Designing a minibinder against an archaeal nickel uptake protein

The starting design is a 90-residue minibinder that rests its second helix against the target, the nickel uptake substrate-specific transmembrane region from Archaea, possibly shown here as a single domain. All structures and outcomes are computed predictions, and none has been measured.

Target sequence: MSDHLLWVEIKDNVAPRTLHRAYCFFGHPSVASSLYAPLMDEAYLLIPKGEKIGLELQKGSWLPGYGHAEHLFADIMFFWQGDYRFVSIRSPGVYDLGWHGARSDPFLSINYAKAVIHAGDGPNRNWDAGLPLELIPDRAPYALEAGEEVNINVKFLGQPVRASCTASYWTWDEHGDKRVQRGDAEENGDFCVKLSQGGLWFVDAAYSLPEPGIWKATHSLANFFKSGDMLPYNTKRYKTTLSLWVR

Starting design: DDEDLEEVDADNPGNSASLRKLARELKKKGIPFKLKRKKSPSGFTYVLTLADEDLQEASSKALAYGAQVKSEGNKLELTFSAGDNADDDD

The predicted pose of the binder on its target:
Amino acid sequence: MSDHLLWVEIKDNVAPRTLHRAYCFFGHPSVASSLYAPLMDEAYLLIPKGEKIGLELQKGSWLPGYGHAEHLFADIMFFWQGDYRFVSIRSPGVYDLGWHGARSDPFLSINYAKAVIHAGDGPNRNWDAGLPLELIPDRAPYALEAGEEVNINVKFLGQPVRASCTASYWTWDEHGDKRVQRGDAEENGDFCVKLSQGGLWFVDAAYSLPEPGIWKATHSLANFFKSGDMLPYNTKRYKTTLSLWVR
Amino acid sequence: DDEDLEEVDADNPGNSASLRKLARELKKKGIPFKLKRKKSPSGFTYVLTLADEDLQEASSKALAYGAQVKSEGNKLELTFSAGDNADDDD
């Protein structure tokens, strides 16, 4: 729960006017049994000319190769050539490790996820989605190969920040969350990722602000709270994920 | 296309709940469209004609409402499942 990741999956190179399914997941990467359909505030597509197109997500519970795996999805047909950004924004909520026996330190969990899709031919070099916490690659994220490096610039409200960053990849070995690279972004926001193998990669950043507050619960969670409860928190914890397909 | 296309009243597009929802949502968003249909072996295929800038949003809505979607030019061809019947939903 405390280290769950929101991410999106979609093919990163598409032909215009073909149908593709975009997925939203919440859980531990590489642990298919941990996945569940997140509560989503918003999902949308940014088209090459910059317009935002809202997407209505549907719930699924089964996937080929995964078996039972709760998720959200949308079917998308791309019309223009260029770069799109698929964005998902999870409904925020208070979480407290004290619910699982650790020291109580409640935080407001705020999650974003992004993927970049290249449709057809022609460059669109804006891989920014304007998210409050955002990961911006320095080169085409749909053209990455194993053995290469990619620099990811981490920004909060448009400014580079020293966020806590992780790069990891999906493995079908269900031995839990596997991190291949951890560290803080540099002062200029840069986090250089060494892409050691092909497959689905996740780059995530966490950035916490000591901004206490009270959250009025918009949903219920197990025996920890119910809708309408007033839950205090000490910090806002922003997390964001960029999904990458590496060849 | 030489196929007979029949104009469809967008205010009463037929018995498909999903098609009726799509037409209402496009009107609500102020997206102009023309709707026609052609006979098919399993009922009707609908042809939605839109400005180029509206294709992305219209297709996304149609797909979310369960349509099969094909596209060419400024047109979306929509097919809805036989079980998508509006007589249970006013």

Along the binder's second helix, Q56 sits among the target's L45, I53, F79 and W80. Binder L55 and S59, with S71 and L76 from the third and fourth strands, surround target F79. Each candidate is made from, and compared with, the parent sequence, meaning the best design so far.

Q: Binder Q56 also hydrogen-bonds to the backbone of target M77. What does Q56D do?

A: It comes out far behind in the prediction, with no reliable placement on the target. Aspartate probably falls short of that backbone and puts a charge in a greasy patch.

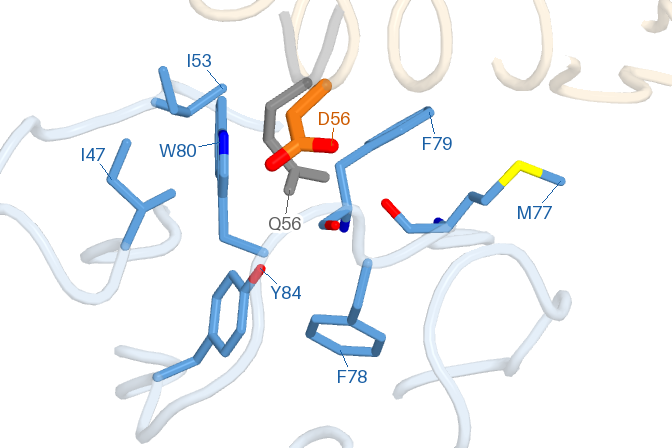
Q56D laid onto the parent's pose, with the old side chain gray, the new one orange, and target residues including I53, M77 and F79 blue. Here and below, any dashes link polar atoms that lie close in one sampled model; the text goes by what most predictions agree on, which may be fewer bonds.

Q: Binder S71 lies against target F79. How does S71Y fare?

A: The prediction puts it far behind, and its position on the target is uncertain. There may be no room for a tyrosine ring.

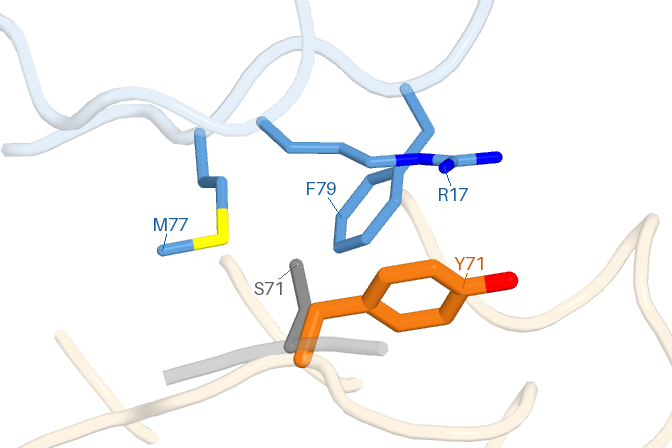
S71Y beside target R17, M77 and F79.

Q: In the binder, first-strand R37 has no lasting target contact, Q56 occupies the greasy patch, and E57 touches target I53. What about R37K/Q56M/E57R?

A: This candidate comes out ahead in the prediction and becomes the parent sequence. M56 gives up the hydrogen bond but adds target F78 and Y84 to its neighbours. R57 still touches I53, forms a salt bridge with target E51 and hydrogen-bonds to the backbone of target K52. Binder D52 gains a hydrogen bond to target W80, while binder A64 and Y65 lose their hold on target Q58 and E56. Nonpolar fit and charge pairing plausibly help, though no mutation is tested alone.

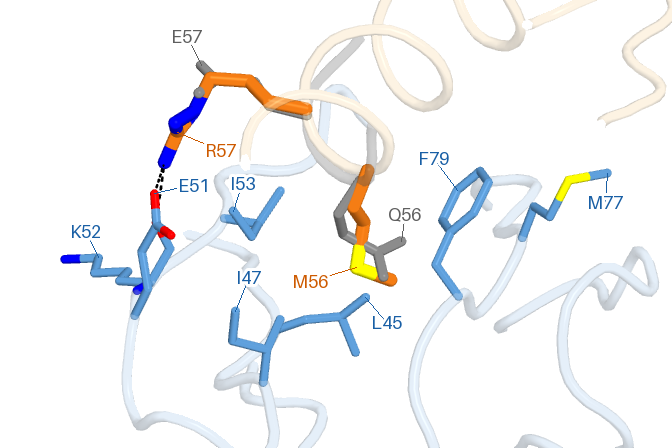
Q56M/E57R with target residues including E51, K52, I53 and F79.

Q: Binder L55 touches target F79, M56 fills the patch, and R57 pairs with target E51. What follows from L55Q/M56F/R57Q?

A: It falls far behind in the prediction, with no dependable binding arrangement. A rigid ring at 56, polarity at 55 or the missing charge at 57 could each be responsible.

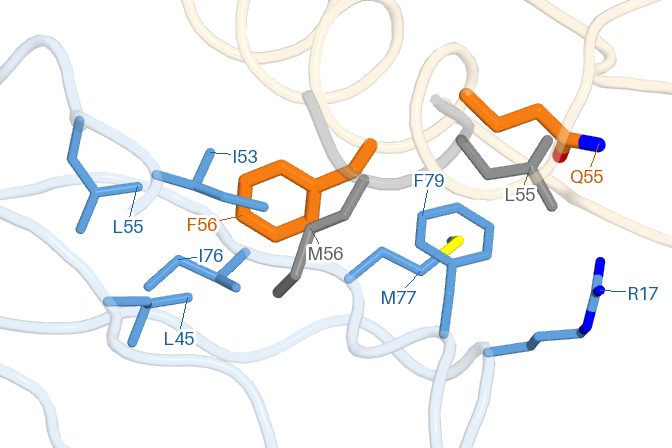
M56F and L55Q with target residues including L45, I53 and F79.

Q: Binder D52, in the second helix, hydrogen-bonds to target W80. Does D52E change anything?

A: It comes out about level in the prediction and is not kept. Glutamate makes the same bond, so either length seems to serve.

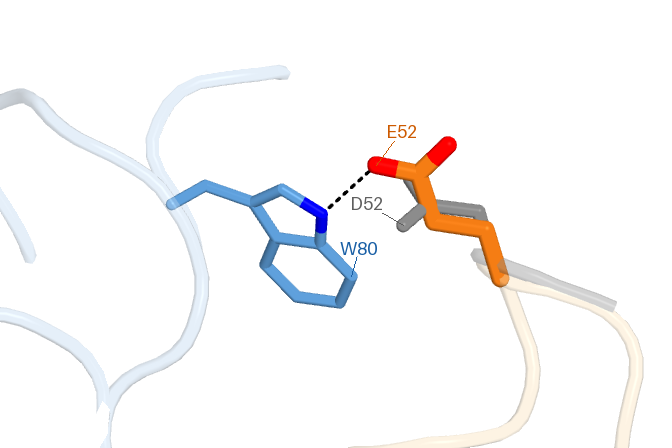
D52E beside target W80.

Q: Binder Y65, further along that helix, now only grazes target E56. What happens with Y65R?

A: The prediction places it ahead, and it is carried forward. R65 forms a salt bridge with target E56, which likely explains the gain. Binder A64 now touches that glutamate too, and binder E25 brings a potentially repulsive negative charge near it.

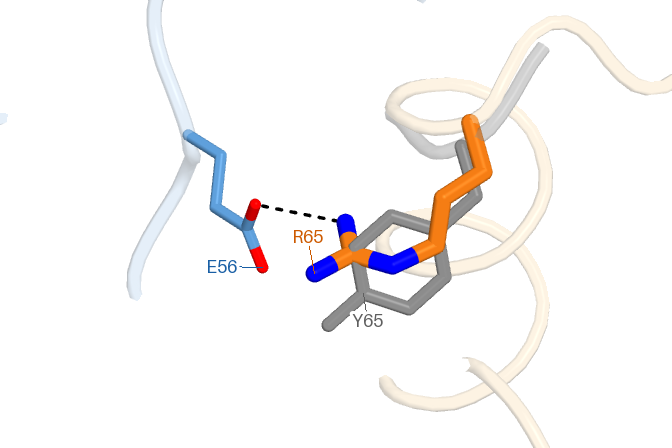
Y65R beside target E56.

Q: Binder S59 rests on target F79, and third-strand E72 brushes target R17. How does S59D/E72D do?

A: It lands far behind in the prediction and cannot be placed with confidence. A carboxylate against the F79 ring is a plausible cause, but the two mutations are not separated.

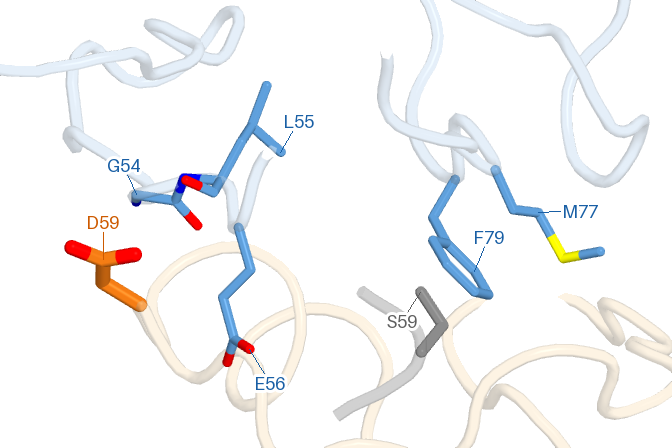
S59D laid onto the parent's pose, near target residues including E56, M77 and F79.

Q: Binder L63, in the second helix, meets target L19, D75 and I76, while binder S71 touches target F79 and now hydrogen-bonds to target R17. What about L63I/S71N?

A: This pair comes out far behind in the prediction. N71 keeps serine's contacts, but I63 retains only D75. Binder R57 loses target K52 and I53, and binder K61 loses a salt bridge to target E56. Isoleucine's branching near the backbone may spoil the helix's fit, although N71 could contribute.

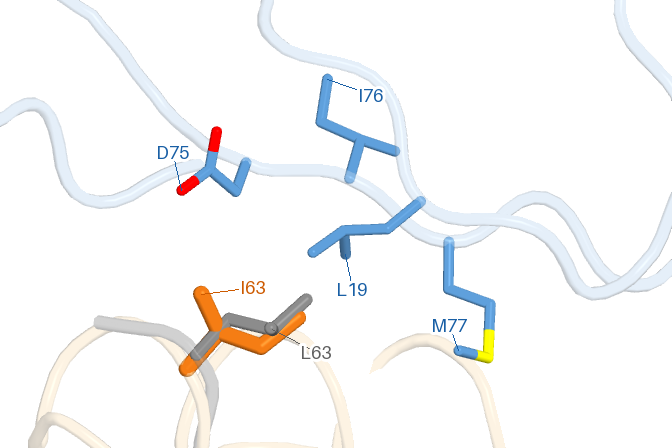
L63I with target L19, D75, I76 and M77.

Q: Binder E53, in the second helix, skims target W80, M56 fills the patch, and L76 leans on target F79. What does E53P/M56A/L76F do?

A: In the prediction it trails far behind, without a trustworthy pose. Proline may disturb the helix, alanine may leave a cavity, and phenylalanine may crowd F79.

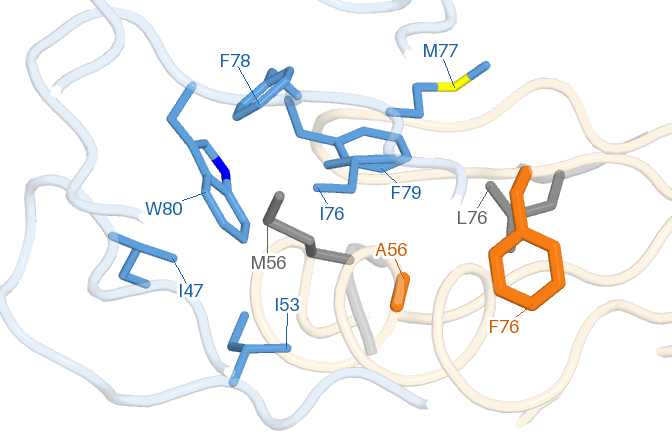
M56A/L76F laid onto the parent's pose, with target residues including I53, F79 and W80.

Q: Binder P41 lies in a loop with no consistent target contact. How does P41K compare?

A: It finishes roughly level in the prediction, so the parent sequence stays. Lysine finds no steady partner either, which probably explains the tie.

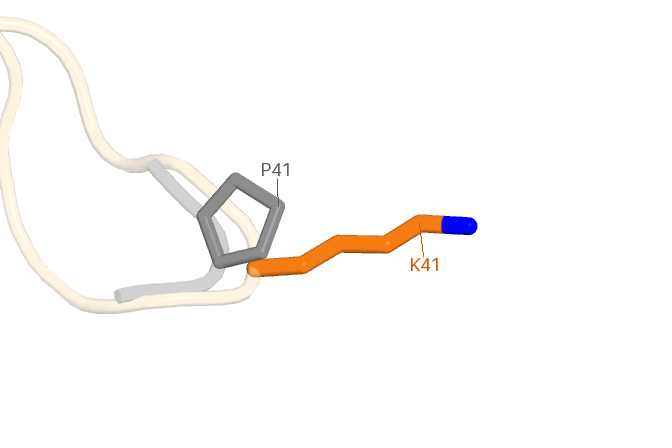
P41K, with no target residue near enough to draw.

Q: Binder L76 reaches from the fourth strand to target F79. What happens with L76I?

A: It comes out behind in the prediction. I76 no longer holds contact with F79, binder R57 slips off target I53, and binder K61 loses its bridge to target E56. The two side chains are isomers, so shape appears to matter.

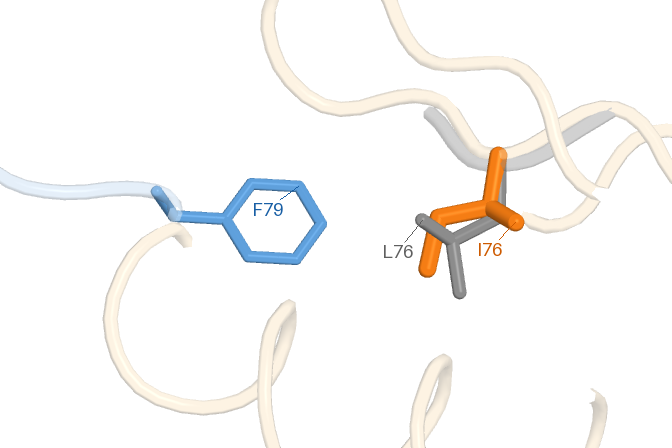
L76I beside target F79.

Q: Binder M56 touches target L45, I53, F78, F79, W80 and Y84. What does M56V do?

A: The candidate drops far behind in the prediction. Valine reaches only I53, F79 and W80. Binder D52 and R57 lose their polar links to the target, though binder S71 settles against target R17. The patch seems to need a longer side chain.

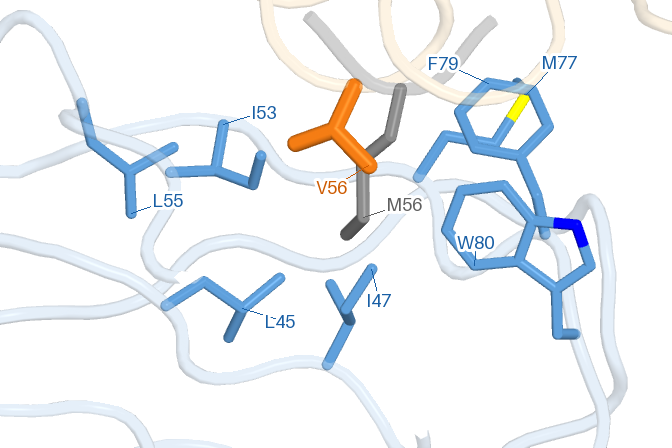
M56V with target residues including L45, I53, F79 and W80.

Q: Binder D52 still hydrogen-bonds to target W80 in the parent sequence. What about D52N?

A: The prediction has it about even, and it is not adopted. Asparagine makes only glancing contact with W80, suggesting that this hydrogen bond adds little.

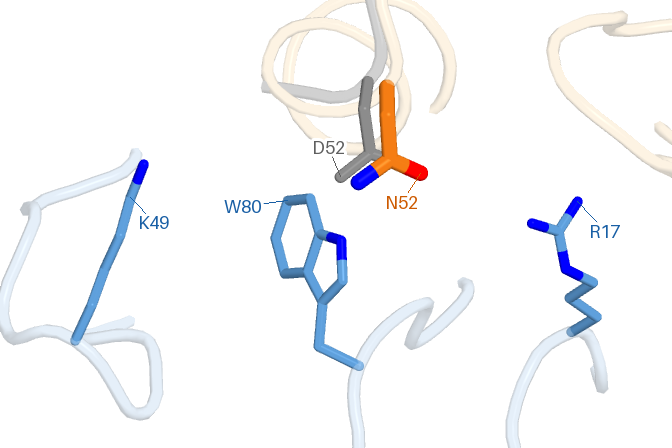
D52N with target R17, K49 and W80.

Q: Binder N12 sits in a loop without lasting target contact, and D52 bonds to target W80. How does N12D/D52E fare?

A: It comes out ahead in the prediction, and both mutations join the parent sequence. D12 has no steady partner, and E52 keeps the W80 bond. These contacts do not explain the gain, and D52E alone is level on an earlier parent.

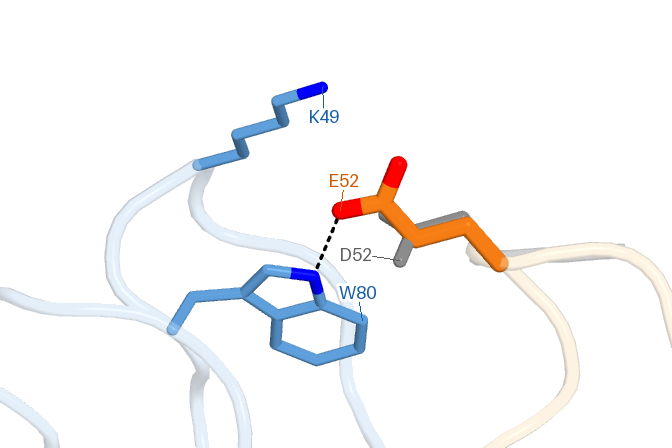
D52E with target K49 and W80.

Q: Binder G14, also in a loop, makes no regular contact with the target. What follows from G14D?

A: Candidate and parent are about level in the prediction, and glycine stays. Aspartate likewise has no lasting contact, so the position seems peripheral.

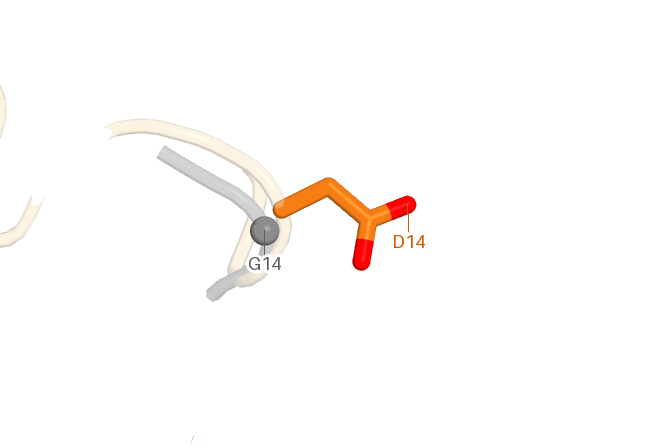
G14D, with no target residue close enough to show.

Q: Binder M56 fills the patch, and R57 engages target E51, K52 and I53. What does M56Q/R57E, restoring the starting residues, do?

A: It comes out behind in the prediction. Q56 regains its bond to the target M77 backbone but loses F78 and Y84, and E57 keeps only I53. The backbone of binder A64 again bonds to target Q58. This supports the value of M56 and R57 together, without dividing the credit.

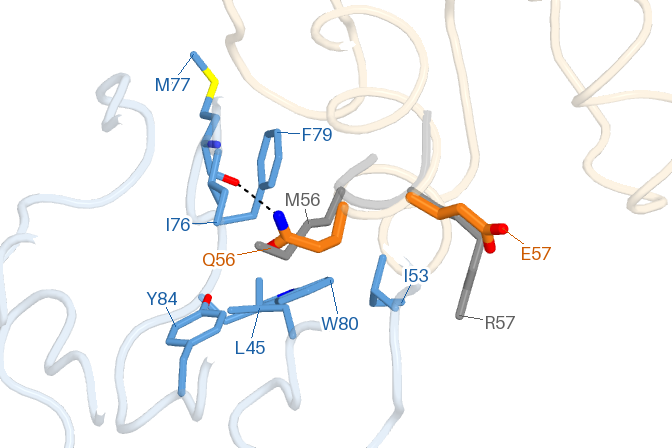
M56Q/R57E with target residues including I53, M77, F79 and Y84.

The best design overall carries N12D/R37K/D52E/Q56M/E57R/Y65R. It comes out far ahead of the start in the prediction, with a confidently modelled interface.

Final design: DDEDLEEVDADDPGNSASLRKLARELKKKGIPFKLKKKKSPSGFTYVLTLAEEDLMRASSKALARGAQVKSEGNKLELTFSAGDNADDDD

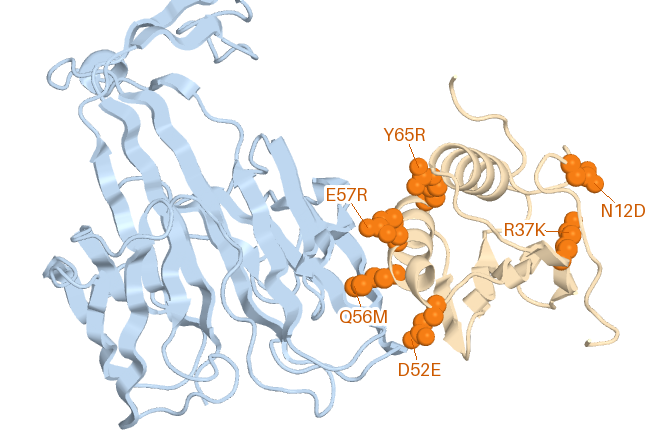
The final complex, with the target pale blue, the binder pale orange and side chains that differ from the start as orange spheres.

The predictions favor a long, flexible, nonpolar side chain at binder position 56, with methionine reaching across target L45, I53, F78, F79, W80 and Y84. Aspartate and valine each fare much worse than the residue they replace there. They also favor positive charges facing the target's glutamates: arginine at binder 65 for E56 and, alongside M56, arginine at 57 for E51.

Around target F79, the favored binder keeps leucines at 55 and 76 and small serines at 59 and 71, with another leucine at 63 against target L19, D75 and I76. Tyrosine at 71 and isoleucine at 76 are each predicted to hurt. Proline at 53, glutamine at 55, alanine or phenylalanine at 56, aspartate at 59, isoleucine at 63 and phenylalanine at 76 are suspect, but appear only in combinations. Binder position 52 accepts aspartate, glutamate or asparagine, and the tested loop positions tolerate charge. Above all, the predictions favor a closely fitted, uncharged centre, with salt bridges at its edges.